# Reading a minibinder's interface with RNA polymerase subunit omega

An arginine at the start of a helix stands out on this target, offering a partner its charge, its long side chain and its backbone. It belongs to the omega subunit of DNA-directed RNA polymerase from Gammaproteobacteria, paired here with a helical minibinder of 77 residues.

Target sequence: MARVTVEDCLDKIPNRFELVLTAAKRARQIEHGAEPLVPMGKEKPTVIALRELGEGKIDRARIEEIENQITLSRSEITEQEIRAELAQFADESAESGRAAAAPTAPDEA

Starting binder: SEAEVEEAIQELYEEIDEILDDEDEKEIFKQLFGGLPREMGMSASTVRKAIRLIKKFKVKSVEQLFQVMEKFLLAIL

This is the structural model for those sequences.
Amino acid sequence: MARVTVEDCLDKIPNRFELVLTAAKRARQIEHGAEPLVPMGKEKPTVIALRELGEGKIDRARIEEIENQITLSRSEITEQEIRAELAQFADESAESGRAAAAPTAPDEA
Amino acid sequence: SEAEVEEAIQELYEEIDEILDDEDEKEIFKQLFGGLPREMGMSASTVRKAIRLIKKFKVKSVEQLFQVMEKFLLAIL
């Protein structure tokens, strides 16, 4: 049974790198309660995200809009954990983590 | 080289086969992740780092596989 193909998704997002990033965001949104735009059945959120993108039910711009409105918890595997492992592989000693980079003064326009 | 990258991609496919049971999922993710090294010009070493991460985090599901790959890609750009 053909559910979704990578080719269908690439017709909408012609870059696999961008497709992976976009689908990951959407899958997290669905995991955290966003309503699926296709019938979910027994498929996993990642497959649902790919199906939504491949069928054109949602696009990158809309996913970004939803993401900006939702401040959600991080996933189980964090970017910091990945960077830590890569640092060990590459023998880099810099452990910058999530350092605060900008002052916070939002009181005025 | 291309030959070394293709060997690393085959190793990645073996990991996908061990983690996933659903044939649709296997095909989708092999196409998705097998095309990335060629399109991005990854070295075989870079592909094998992804495989090591998959093993390190004991990936057991398609969701975890996708998370590891996403975060890895963001980290290496």

All structures and all effects of sequence changes are inferred by computation, not measured. Each mutant is made from, and compared with, the best design so far, called the incumbent. Substitutions are always in the binder.

## L32Y and K49G

Binder Leu32, in helix 2, sits among target Val6, Arg16, Leu19 and Val20. Binder Lys49, in helix 3, lies against target Leu86 and Phe89. What happens with tyrosine and glycine in their places?

Prediction: The mutant is predicted to bind more weakly, and no reliable complex emerges. Tyrosine may crowd its neighbours, or glycine may loosen the helix.

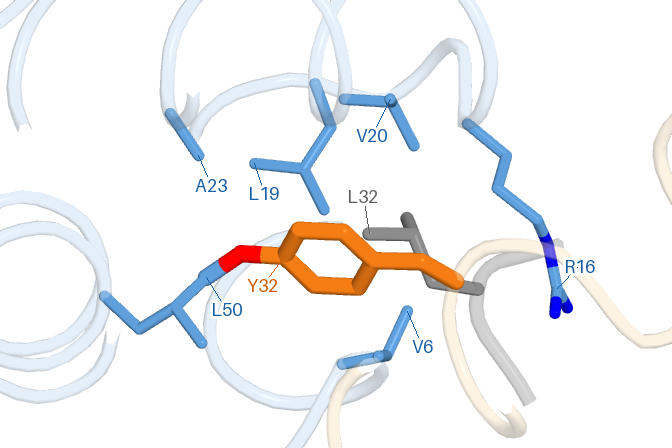
L32Y, with the old side chain gray and the new one orange, amid blue target residues including Val6, Arg16, Leu19 and Val20. Each close-up shows one of several predicted models, with close polar atoms joined by dashes; the text goes by what most predictions agree on, which may be fewer bonds.

## D24E and R52K

Binder Asp24, in helix 2, grazes target Arg3, while Arg52, in helix 3, rests on target Phe89. Do substitutions that preserve both charges matter?

Prediction: Predicted binding is essentially unchanged, so the incumbent stays. Glu24 forms a salt bridge with target Arg51 but also approaches the target's negative Glu43, effects that may cancel. Lys52 still meets target Phe89.

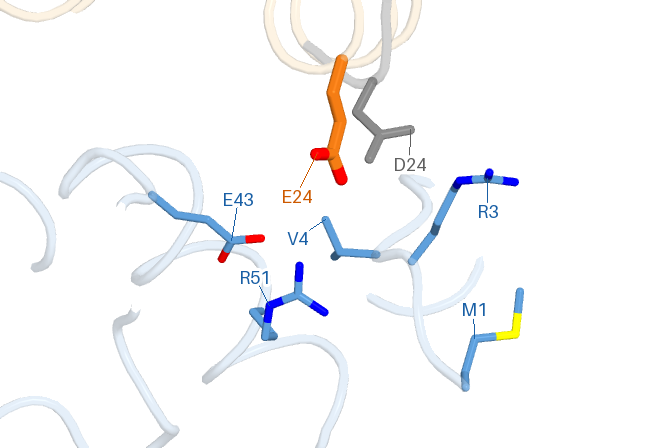
D24E beside target Arg3, Glu43 and Arg51.

## D24V and K49M

What if Asp24, at the edge of target Arg3, and Lys49, against target Leu86 and Phe89, both become hydrophobic?

Prediction: This pair is predicted to diminish binding. The binder cannot be placed with confidence, so contacts offer no explanation.

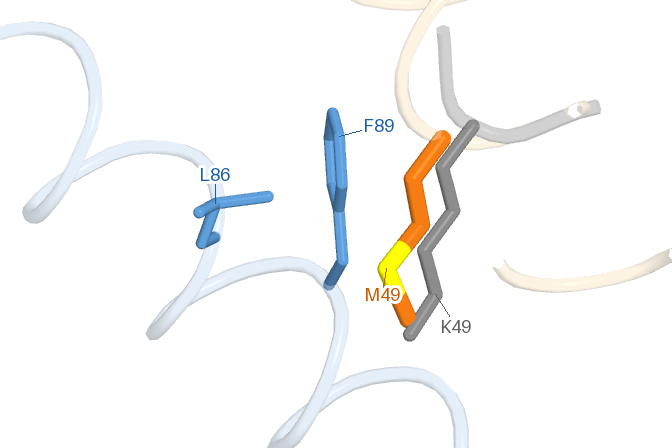
K49M with target Leu86 and Phe89.

## F66H

Binder Phe66, in helix 4, covers target Val20, Ala23, Ala24 and Thr46. Can histidine's ring do the same job?

Prediction: The mutant is predicted to bind worse, with no dependable bound structure. A smaller, more polar ring probably suits this largely nonpolar patch less well.

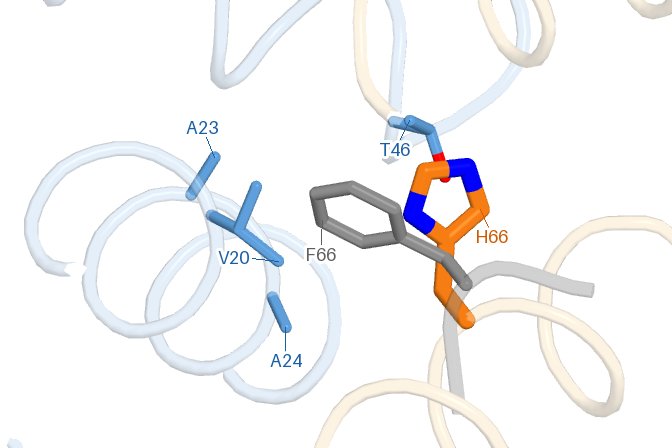
F66H with target Val20, Ala23, Ala24 and Thr46.

## I28L

Binder Ile28, in helix 2, only brushes target Val4, Val6 and Leu50. Does moving the side chain's branch point make a difference?

Prediction: The mutant is predicted to bind more tightly and becomes the incumbent. Leu28 settles against target Val4, Thr5 and Leu50, suggesting a better match of shape. Binder Leu32 also reaches target Leu50, and binder Lys56 gains a salt bridge with target Glu85.

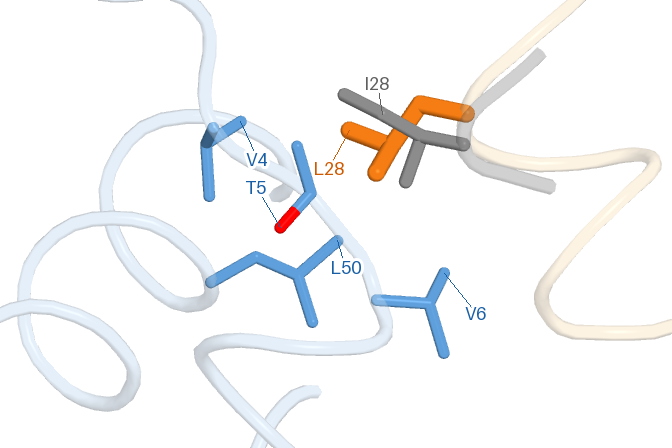
I28L near target Val4, Thr5, Val6 and Leu50.

## L32V and L74E

Binder Leu32 now touches target Val6, Leu19, Val20 and Leu50, with a backbone hydrogen bond to target Arg16. Leu74, in helix 4, meets target Leu21 and Glu79. How do valine and glutamate fare?

Prediction: Predicted binding is reduced. Val32 scarcely reaches its neighbours, and Glu74 keeps only target Leu21. An underfilled pocket or the added charge could be responsible.

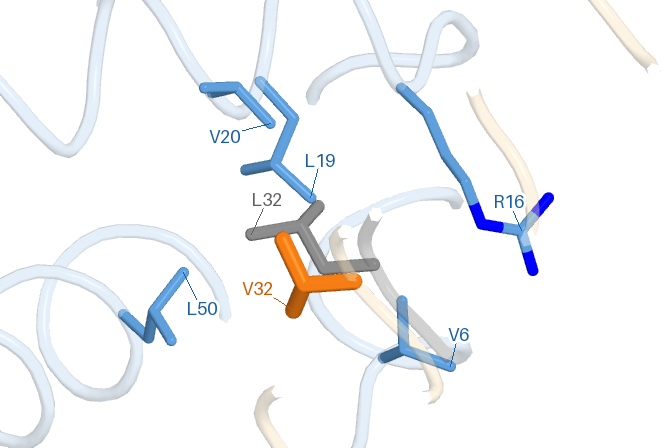
L32V among target Val6, Arg16, Leu19, Val20 and Leu50.

## L32W and L73F

Binder Leu32 occupies that same pocket, and Leu73, in helix 4, leans on target Phe17 and Val20. What follows if both become aromatic?

Prediction: The mutant is predicted to bind far more weakly, and its placement is uncertain. Tryptophan may be too bulky, although the new phenylalanine could contribute.

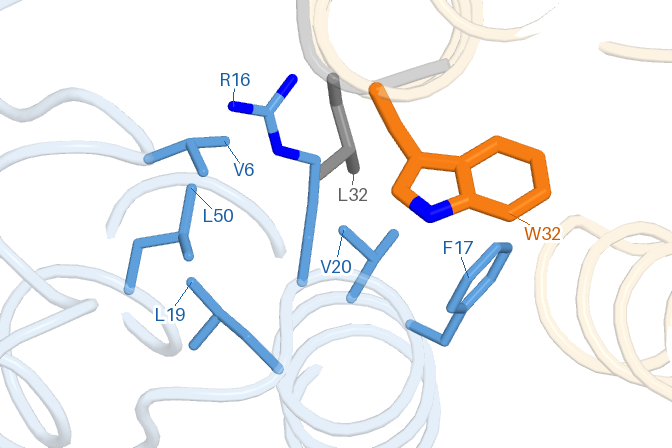
L32W with target Val6, Arg16, Phe17, Leu19, Val20 and Leu50.

## F29M and L77V

Binder Phe29, in helix 2, presses on target Thr46, Val47 and Leu50, and the terminal Leu77 touches target Phe17. What do methionine and valine bring?

Prediction: Together they are predicted to boost binding greatly, and both are carried forward. Met29 only skims target Thr46 and Leu50, while Val77 stays on target Phe17. Binder Leu32 loses target Leu50, and binder Lys56 loses its salt bridge. These contacts do not explain the gain.

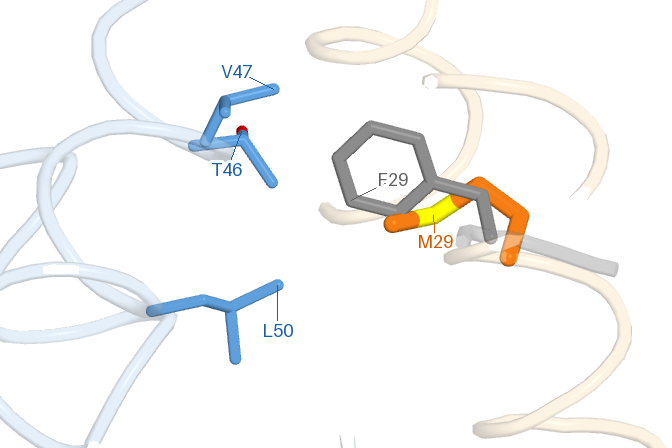
F29M beside target Thr46, Val47 and Leu50.

## E63F

Binder Glu63, in helix 4, lies along target Lys44 and Pro45 and hydrogen-bonds to the backbone and side chain of target Thr46. How does phenylalanine compare?

Prediction: The substitution is predicted to diminish binding. Phe63 lies instead against target Ala27, Arg28 and Glu31, which probably fails to repay the lost hydrogen bonds.

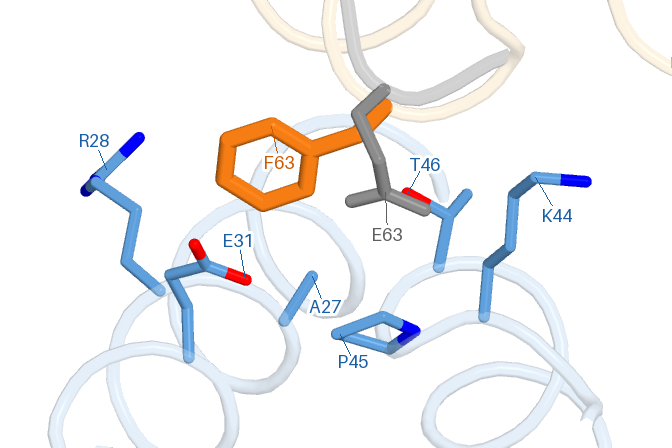
E63F with target Ala27, Arg28, Glu31, Lys44, Pro45 and Thr46.

## L28W, Q67A and F72Y

Binder Leu28 contacts target Val4, Thr5, Val47 and Leu50. In helix 4, Gln67 hydrogen-bonds to the backbone of target Ile77, and Phe72 touches target Leu86. What comes of enlarging two side chains and trimming the glutamine?

Prediction: The mutant is predicted to bind worse. Trp28 adds target Val6 and Cys9 but loses Val47, Tyr72 adds target Ile82, and Ala67 makes no lasting contact. The missing hydrogen bond is one plausible cause, though none is isolated.

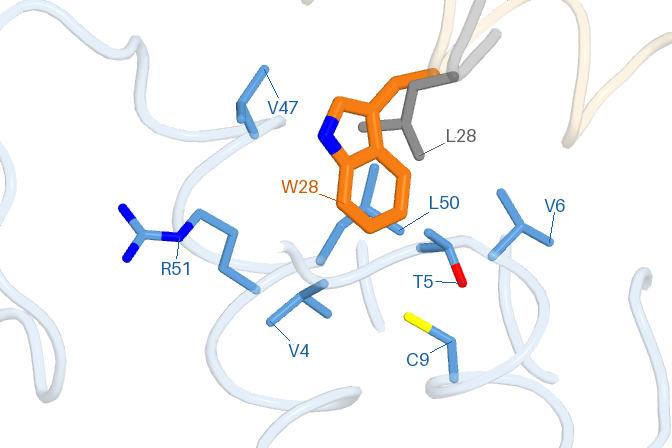
L28W near target Val4, Thr5, Val6, Cys9, Val47 and Leu50.

## K49E, V62S and V77Q

Binder Lys49 touches target Leu86, Val62 in helix 4 meets target Lys44 and Thr46, and Val77 rests on target Phe17. What do a charge reversal and two polar replacements do?

Prediction: Predicted binding is improved, making this mutant the incumbent. Ser62 hydrogen-bonds to target Thr46, Glu49 spans target Leu86 and Phe89, and Gln77 keeps target Phe17. Binder Leu36 shifts from target Phe17 to Val20. The new hydrogen bond may help, but credit belongs to the trio.

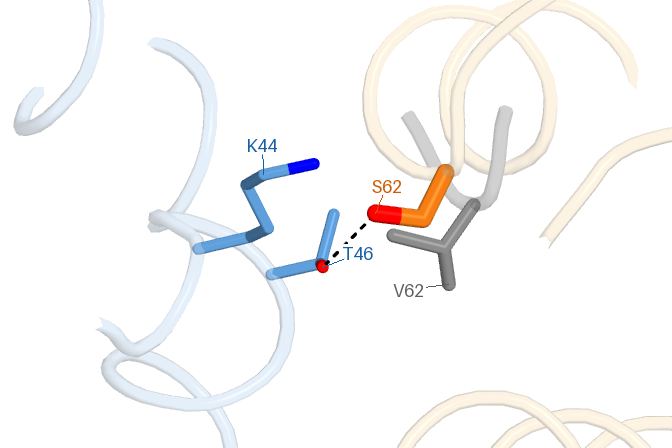
V62S beside target Lys44 and Thr46.

## K71V

Binder Lys71, in helix 4, runs along target Thr78, Glu79 and Ile82, close to the like charge of target Arg28. How does a short, neutral valine perform?

Prediction: The mutant is predicted to bind about as well, and the incumbent stands. Val71 has no stable partner, so relief from repulsion may be offset by lost packing.

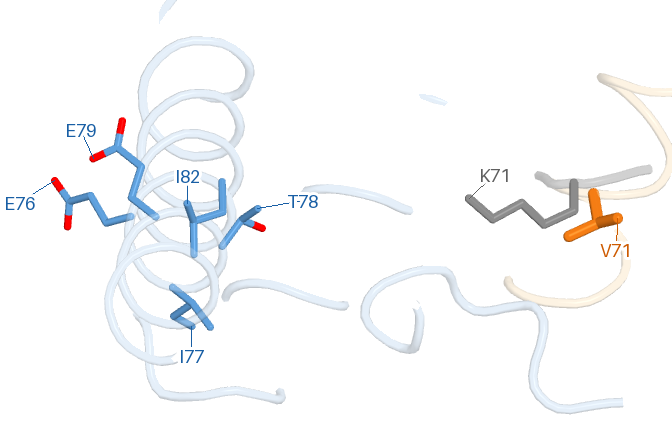
K71V with target Thr78, Glu79 and Ile82.

## L32K

Binder Leu32 again contacts target Val6, Leu19, Val20 and Leu50, its backbone bonded to target Arg16. Can lysine's long side chain stand in?

Prediction: Predicted binding is sharply reduced, with no trustworthy arrangement of the two chains. Burying a positive charge among hydrophobic residues, near an arginine, is the likely cost.

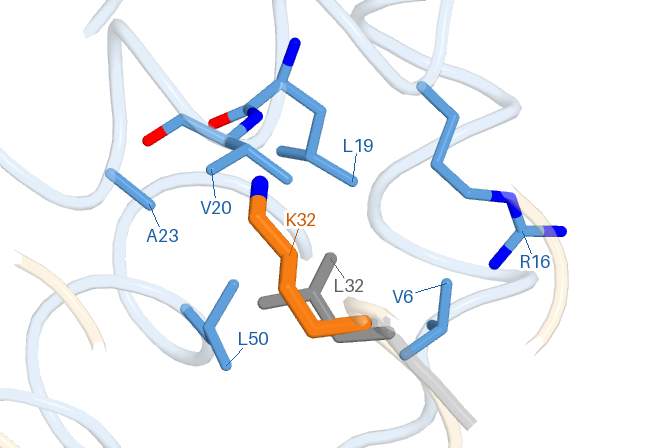
L32K, laid onto the incumbent's pose, with target Val6, Arg16, Leu19, Val20 and Leu50.

## R52N

Binder Arg52 rests on target Phe89 and now forms a salt bridge with target Glu92. What changes with asparagine?

Prediction: Predicted binding stays about level, and the substitution is not kept. Asn52 lacks the salt bridge and merely grazes target Phe89, suggesting that these contacts contribute little.

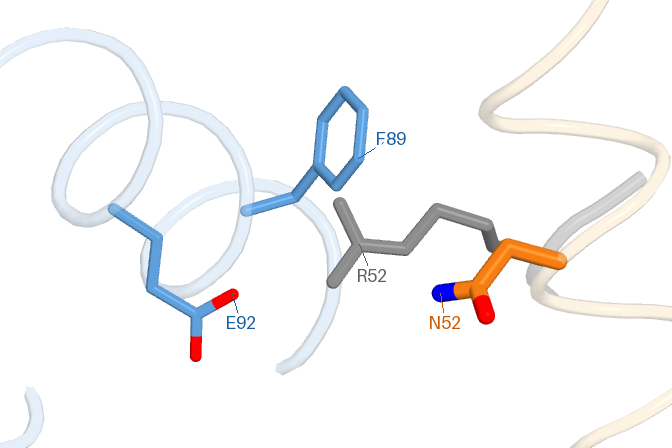
R52N near target Phe89 and Glu92.

## L32E, S62V and Q67D

Binder Leu32 sits in its hydrophobic pocket, Ser62 bonds to target Thr46, and Gln67 touches target Glu76 while bonding to the backbone of target Ile77. What results from two acids and a return to valine?

Prediction: The mutant is predicted to bind far worse, and its contacts cannot be read reliably. A buried charge at position 32 is a likely cause, but lost hydrogen bonds could add to it.

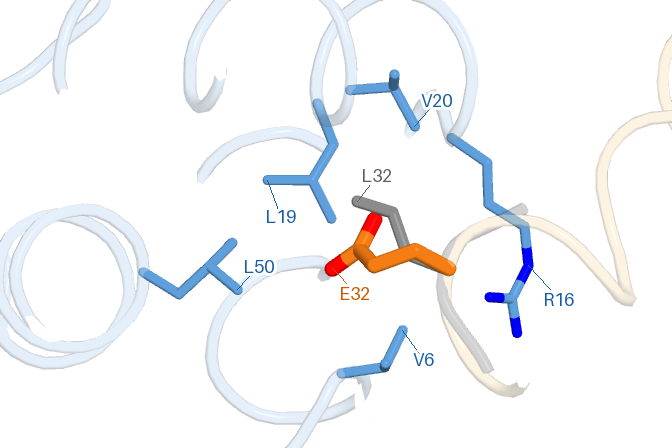
L32E among target Val6, Arg16, Leu19, Val20 and Leu50.

## E25K and K56R

Binder Glu25, in helix 2, lightly touches target Lys44, Thr46 and Val47. Lys56, in helix 3, lies against target Glu85. What if the first charge is reversed and the second moves onto an arginine?

Prediction: The pair is predicted to diminish binding greatly. Lys25 meets target Val47, Arg56 has no consistent contact, and binder Glu49 loses target Leu86 and Phe89. Repulsion from target Lys44, or a looser hold by binder helix 3, may be responsible.

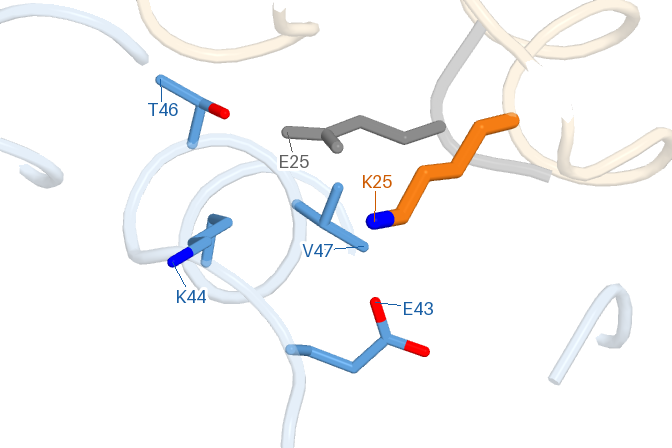
E25K with target Glu43, Lys44, Thr46 and Val47.

## What this target wants from a binder

The best design of the series carries I28L, F29M, K49E, V62S and L77Q, and is predicted to bind far more tightly than the start.

Final sequence: SEAEVEEAIQELYEEIDEILDDEDEKELMKQLFGGLPREMGMSASTVREAIRLIKKFKVKSSEQLFQVMEKFLLAIQ

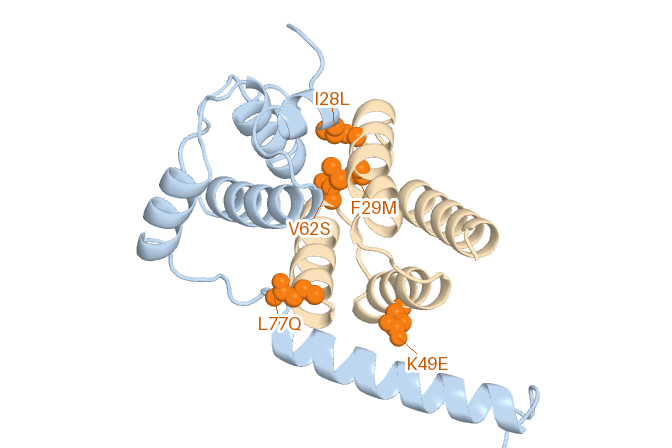
The final complex, with the target pale blue, the binder pale orange and side chains that differ from the start as orange spheres.

The predictions favor a well-fitted hydrophobic centre: binder Leu32 among target Val6, Leu19, Val20 and Leu50, Leu28 against target Val4, Thr5 and Leu50, and Phe66 over target Ala23 and Ala24. Around it they favor glutamate over phenylalanine at binder position 63. Met29, Ser62 bonding to target Thr46, and Gln67 bonding to target Ile77 also appear suitable, though they are tested only in combinations. Binder positions 52 and 71 tolerate the smaller residues tried.

The predictions argue against charge at binder position 32 and histidine at 66. Less certainly, they disfavor a larger or smaller residue at 32. Lysine at 25 together with arginine at 56 is also best avoided.